# Fitting a nanobody to a phage tail protein

The site on this phage tail protein posed a mixed chemical problem: aromatic and other nonpolar side chains on its strands lay beside aspartates, glutamates and arginines. A binder had to cover the oily surface while leaving the charged groups either paired or in water.

Target sequence: MTTKIIAVSGGFYFFGTEVKAPDGYVSLKSAAMFGGFGGGKGLPGVSRGDKSATVTLDRFDADEELFFPLTAVFAVMPSIDLYAFKGTTIR

Starting nanobody: EVQLVESGGGLVQAGGSLRLFCAASGFTLGNSLMAWLRQAPGKRREWVALIGGDTPLAYADSVKDRFTISRDNAKNTVSLQMNSLKPEDTAIYFCARRLSDGSWLWGQGTQVTVSS

All structures and effects on binding described here are computed estimates, plausible perhaps, but not measured. Numbering is sequential along each chain and follows no antibody scheme. Target residues are labeled as such; all others are the binder's. Each mutant was made from and compared with the reference, the best design so far, which was initially the starting nanobody.

1. Owing to the mutations glycine 52 to serine and arginine 98 to serine, the complex was predicted to weaken. Gly52 in CDR2 had only grazed target Phe12, whereas Arg98 in CDR3 had rested on target Met33 and formed a salt bridge with target Asp58. Serine is probably too short to replace arginine here, although the mutant had no reliable binding geometry to confirm this.

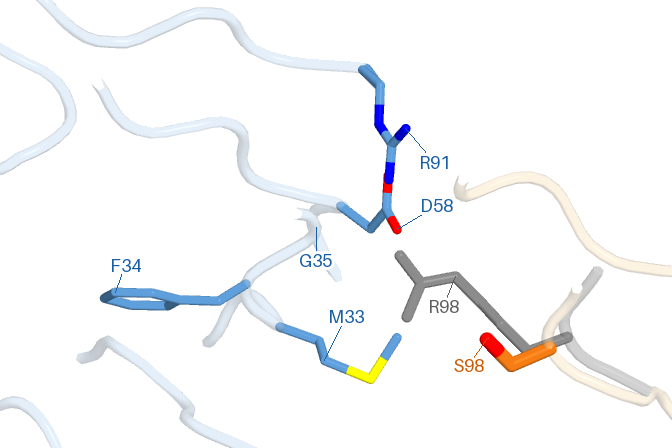
Arginine 98 to serine near target Met33, Asp58 and Arg91, with the old side chain gray, the new one orange and target residues blue. Throughout, dashed lines are the polar contacts of just the one model drawn; only those that persist from model to model count as bonds in the text.

2. Modeling suggested that, upon mutation of arginine 98 to isoleucine and glycine 102 to tryptophan, the binder lost affinity. Its placement became uncertain. Isoleucine could not pair with target Asp58, and tryptophan added bulk where CDR3 had skirted target Asp58 and Arg91, so either might have been responsible.

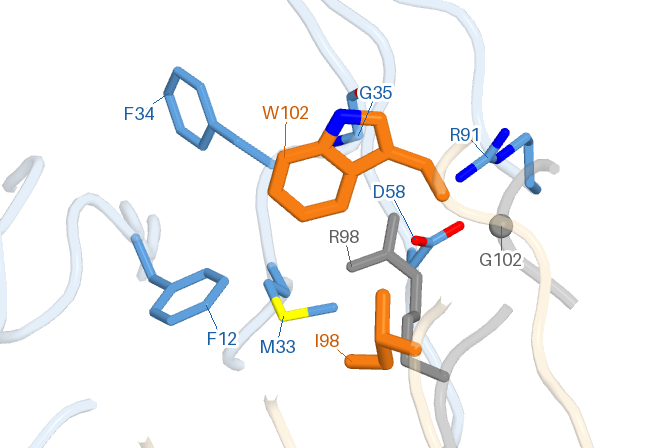
Arginine 98 to isoleucine and glycine 102 to tryptophan near target Met33, Asp58 and Arg91.

3. Against the reference, glycine 52 to asparagine with proline 56 to leucine was predicted to bind far better. Asn52 only brushed target Ser9, Gly10 and Phe12. Leu56, also in CDR2, settled against target Pro69, which proline had scarcely reached. Framework Leu37 and Trp47 gained contacts with target Phe60 and Met33, respectively, while Leu33, Leu50 and Thr55 lost some packing. Better nonpolar burial was a plausible cause, though neither mutation was tested alone. Both were carried forward.

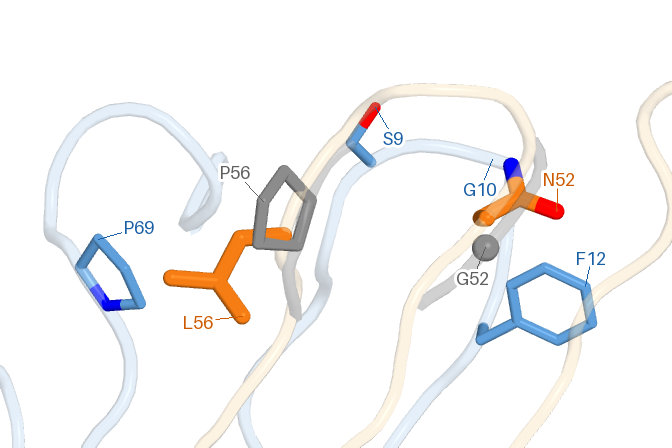
Glycine 52 to asparagine and proline 56 to leucine near target Ser9, Phe12 and Pro69.

4. With leucine 33 to isoleucine and leucine 56 to tyrosine, the complex was expected to weaken greatly. Leu33 in CDR1 had lain against target Phe12, and Leu56 against target Pro69. No dependable arrangement emerged, perhaps because these contacts could not accommodate an earlier branch or a large ring.

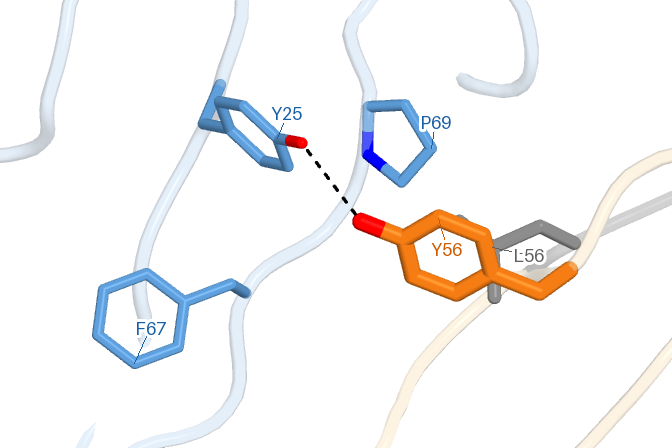
Leucine 56 to tyrosine near target Tyr25, Phe67 and Pro69.

5. Modeling indicated that, upon mutation of leucine 33 to glutamate and leucine 56 to glycine, the binder lost much affinity. It could not be placed with confidence. Glutamate presumably brought a charge against target Phe12, while glycine removed the side chain that had covered target Pro69.

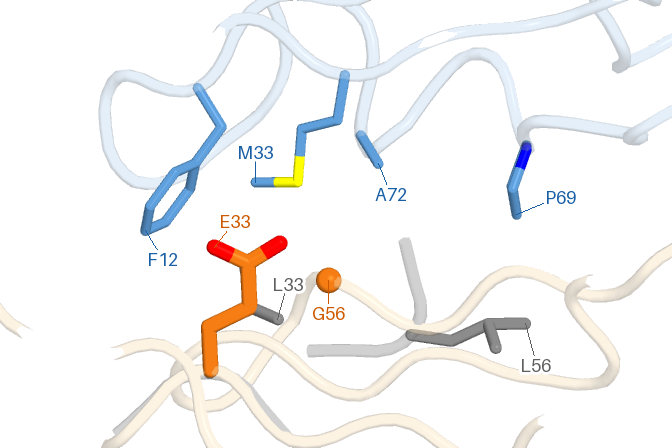
Leucine 33 to glutamate and leucine 56 to glycine, overlaid on the reference pose near target Phe12 and Pro69.

6. The mutant combining leucine 57 to proline, tyrosine 59 to asparagine and arginine 98 to leucine was computed to be far worse than the reference, with no clear binding mode. Leu57 had contacted target Val8 and Ser9, and Tyr59 had shared a backbone hydrogen bond with target Phe67. Proline may have distorted this stretch of CDR2, while Leu98 could not reproduce arginine's bonds to target Asp58 and the target Phe34 backbone.

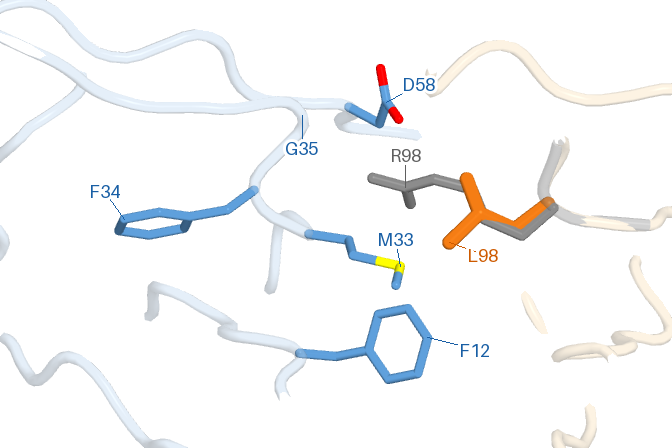
Arginine 98 to leucine, overlaid on the reference pose near target Met33, Phe34 and Asp58.

7. Owing to leucine 33 to histidine and tryptophan 104 to phenylalanine, the modeled complex weakened sharply and became ill defined. Histidine offered target Phe12 a more polar partner. Trp104 in CDR3 had both covered target Met33 and hydrogen-bonded to target Asp58, and phenylalanine lacks the ring NH suited to that second role.

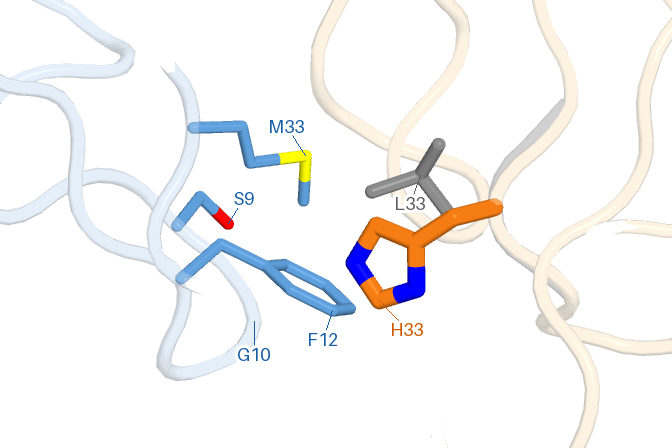
Leucine 33 to histidine, overlaid on the reference pose near target Phe12 and Met33.

8. Calculation suggested that, upon mutation of leucine 56 to asparagine and serine 103 to tyrosine, affinity fell steeply. Ser103 in CDR3 had hardly met target Arg91. Asparagine, similar to leucine in size but polar, probably suited target Pro69 less well, although the structure was too uncertain to separate the effects.

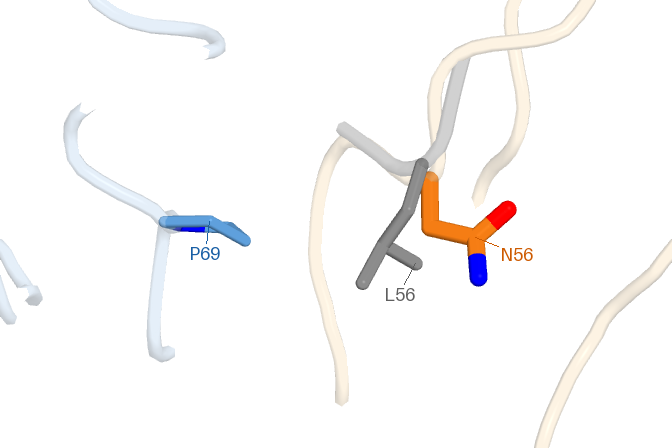
Leucine 56 to asparagine near target Pro69.

9. Relative to the reference, leucine 56 to valine with serine 103 to isoleucine was predicted to bind worse. Val56 only skimmed target Pro69 and Ala72, and Ile103 found no lasting partner. Valine retained the nonpolar character of leucine, so reach also appeared to matter.

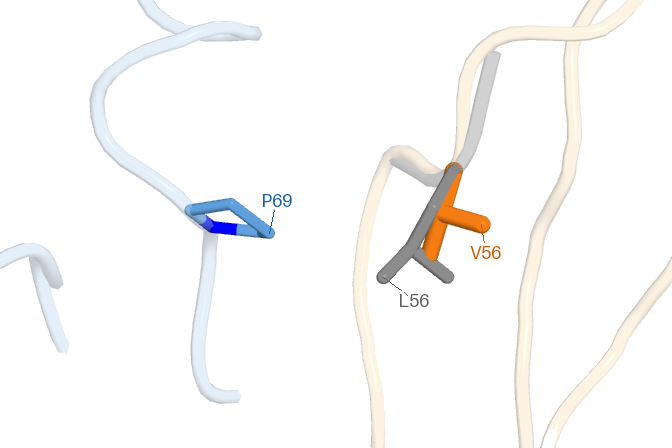
Leucine 56 to valine near target Pro69.

10. With threonine 55 to proline and glycine 102 to tyrosine, the complex was predicted to weaken markedly, leaving no trustworthy geometry. Thr55 had lightly touched target Ser9 and Ala72, and the Gly102 backbone had hydrogen-bonded to target Arg91. Both mutations restricted backbone freedom and may have reshaped their loops.

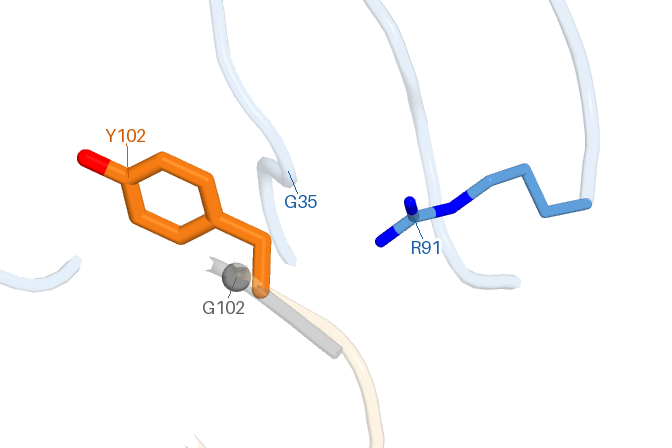
Glycine 102 to tyrosine near target Gly35 and Arg91.

11. Modeling suggested that, upon mutation of leucine 50 to glutamate and leucine 56 to methionine, the binder lost a great deal of affinity. These CDR2 leucines had rested on target Phe14 and Pro69, respectively. The new contacts were unresolved, but burying a carboxylate against phenylalanine would likely be costly.

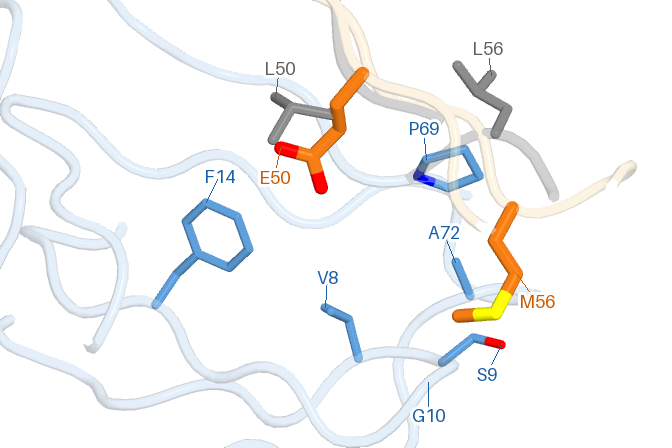
Leucine 50 to glutamate and leucine 56 to methionine, overlaid on the reference pose near target Phe14 and Pro69.

12. Against the reference, asparagine 52 to glycine with tyrosine 59 to arginine was computed to bind better, and the mutant became the new reference. Gly52 made no steady contact, and Arg59 kept the backbone hydrogen bond with target Phe67, so the contacts did not explain the gain. Asn52 appeared dispensable, which pointed indirectly to Leu56 as the useful change in mutant 3.

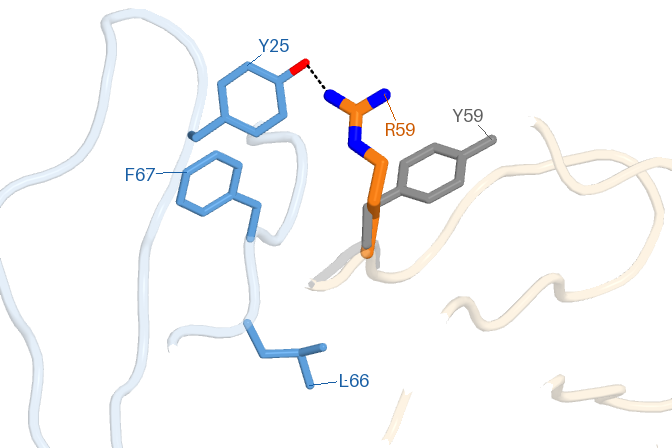
Tyrosine 59 to arginine near target Tyr25, Leu66 and Phe67.

13. Owing to alanine 58 to valine and tryptophan 104 to methionine, the complex was expected to weaken severely, and its arrangement was doubtful. Ala58 in CDR2 had nestled against target Leu66 and Phe68, where valine may have been too large. Methionine could not supply tryptophan's hydrogen bond to target Asp58.

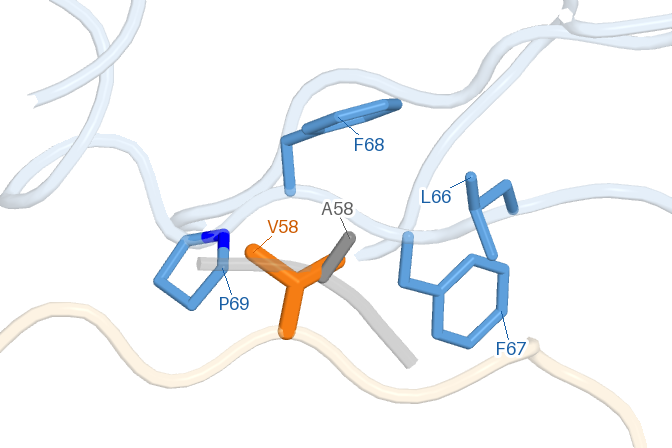
Alanine 58 to valine, overlaid on the reference pose near target Leu66 and Phe68.

14. Modeling indicated that, upon mutation of leucine 50 to phenylalanine and leucine 56 to phenylalanine, affinity dropped sharply. Phe56 still met target Pro69, but residue 50 switched from target Phe14 to target Phe60. Leu37 lost target Phe60 and Trp47 lost target Met33, suggesting that the new ring displaced framework packing. A regained salt bridge between Arg98 and target Asp58 did not compensate.

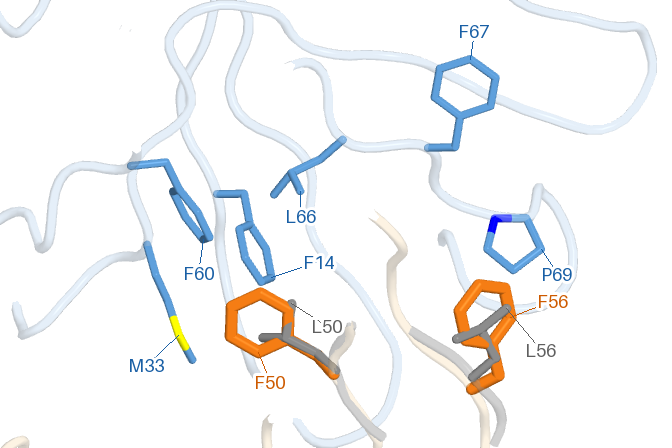
Leucines 50 and 56 to phenylalanine near target Phe14, Phe60 and Pro69.

15. The mutant carrying leucine 33 to phenylalanine, arginine 59 to tyrosine and tryptophan 104 to phenylalanine was predicted to be far worse than the reference, and could not be reliably positioned. Tyr59 had earlier supported the backbone bond to target Phe67, so added bulk beside target Phe12 and the missing donor for target Asp58 were likelier causes.

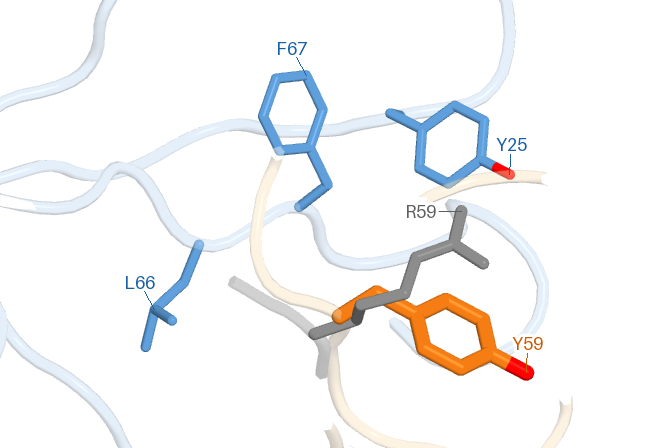
Arginine 59 to tyrosine near target Tyr25, Leu66 and Phe67.

16. With only leucine 33 to phenylalanine and tryptophan 104 to phenylalanine, the modeled complex again weakened greatly, although keeping Arg59 preserved a defined structure. Phe33 reached target Phe12, Phe14 and Met33. Phe104 lay against target Met33 and Asp58 but made no hydrogen bond. Broader nonpolar contact was evidently not enough.

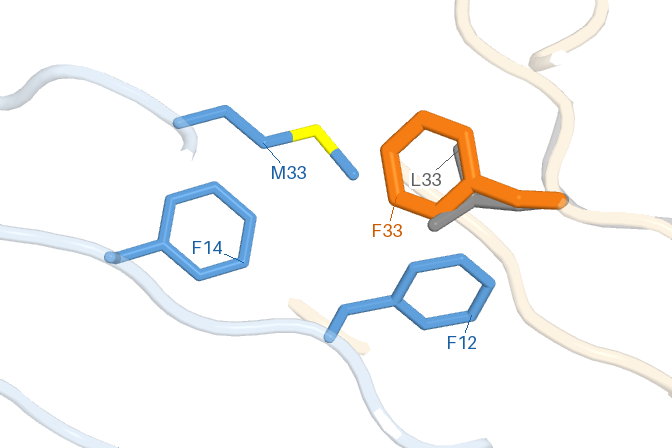
Leucine 33 to phenylalanine near target Phe12, Phe14 and Met33.

17. Calculation suggested that, upon mutation of leucine 56 to methionine, leucine 57 to phenylalanine and tryptophan 104 to phenylalanine, the binder lost much affinity. The leucines had fitted against target Pro69 and Ser9, respectively. No credible binding mode remained, possibly because CDR2 changed shape while target Asp58 again lost its donor.

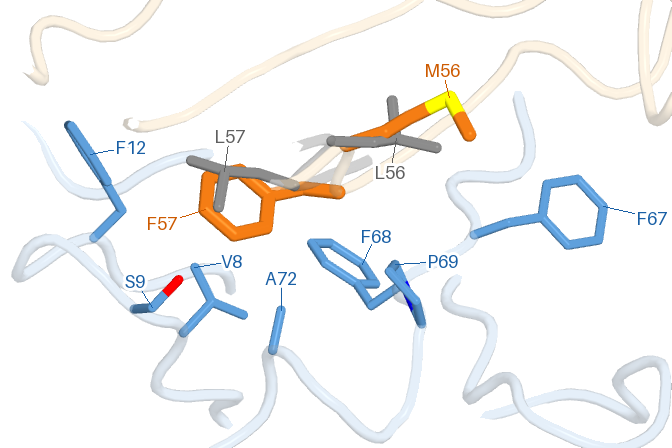
Leucine 56 to methionine and leucine 57 to phenylalanine near target Val8, Ser9 and Pro69.

18. Compared with the reference, leucine 50 to phenylalanine with threonine 55 to aspartate was predicted to bind far worse. Asp55 gave up a marginal contact with target Ala72. Phe50 again moved onto target Phe60, with the same framework losses as in mutant 14, which implicated the shared phenylalanine.

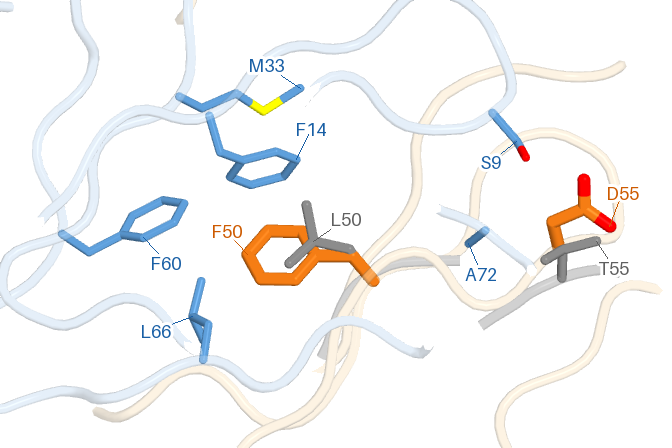
Leucine 50 to phenylalanine and threonine 55 to aspartate near target Phe14, Phe60 and Ala72.

19. Owing to leucine 50 to valine, arginine 59 to isoleucine and serine 100 to arginine, the complex was predicted to strengthen, and all three were kept. Val50 withdrew from target Phe14 and Trp47 took up that contact, perhaps using the vacated space. Ile59 retained the backbone bond to target Phe67, and framework Lys64 gained contact with target Tyr25. Residue 100 in CDR3 had no steady partner before or after. No single mutation could be credited.

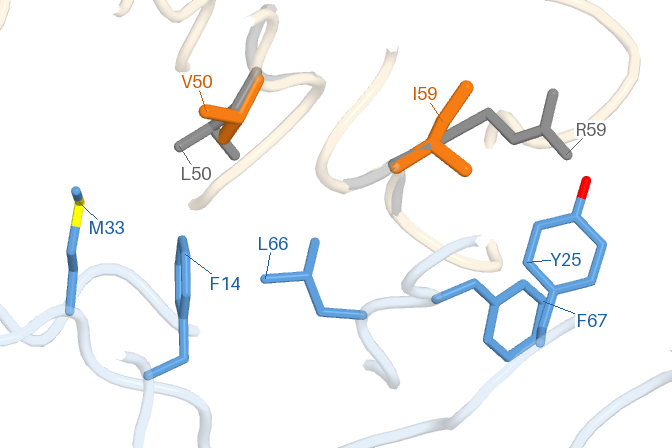
Leucine 50 to valine and arginine 59 to isoleucine near target Phe14, Tyr25 and Phe67.

Mutant 19 was the best design overall, with a confidently modeled interface and far better predicted binding than the start. Its net mutations were leucine 50 to valine, proline 56 to leucine, tyrosine 59 to isoleucine and serine 100 to arginine.

Final sequence: EVQLVESGGGLVQAGGSLRLFCAASGFTLGNSLMAWLRQAPGKRREWVAVIGGDTLLAIADSVKDRFTISRDNAKNTVSLQMNSLKPEDTAIYFCARRLRDGSWLWGQGTQVTVSS

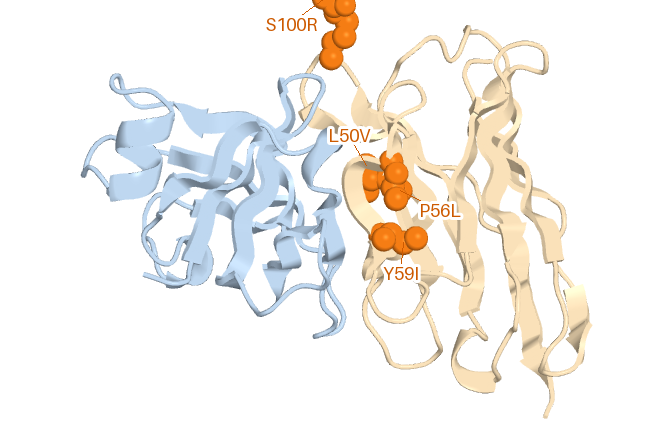
The final complex, with the target pale blue, the binder pale orange and side chains that differ from the start as orange spheres.

The predictions favored a nonpolar core shared between framework and loops. Leu37, Trp47 and Trp106, which were never varied, gathered on target Phe60, and Leu33 covered target Phe12 and Met33. In CDR2, the favored design had a leucine at 56 long enough to reach target Pro69, Leu57 against target Val8 and Ser9, a small Ala58 against target Leu66 and Phe68, and a modest aliphatic residue at 50. Position 59 bonded to target Phe67 through its backbone and accepted quite different side chains. In CDR3, the predictions favored Arg98 and Trp104, each combining contact on target Met33 with a hydrogen bond, and glycine at 102 beside target Arg91.

Because mutations always came in groups, the cautions were inferences. The predictions disfavored charged or aromatic residues at 33 and 50, replacements for Leu56, Arg98 or Trp104, proline at 55 or 57, and added bulk at 58 or 102. On this surface, the fit of a nonpolar side chain appeared to matter more than how much of the target it touched.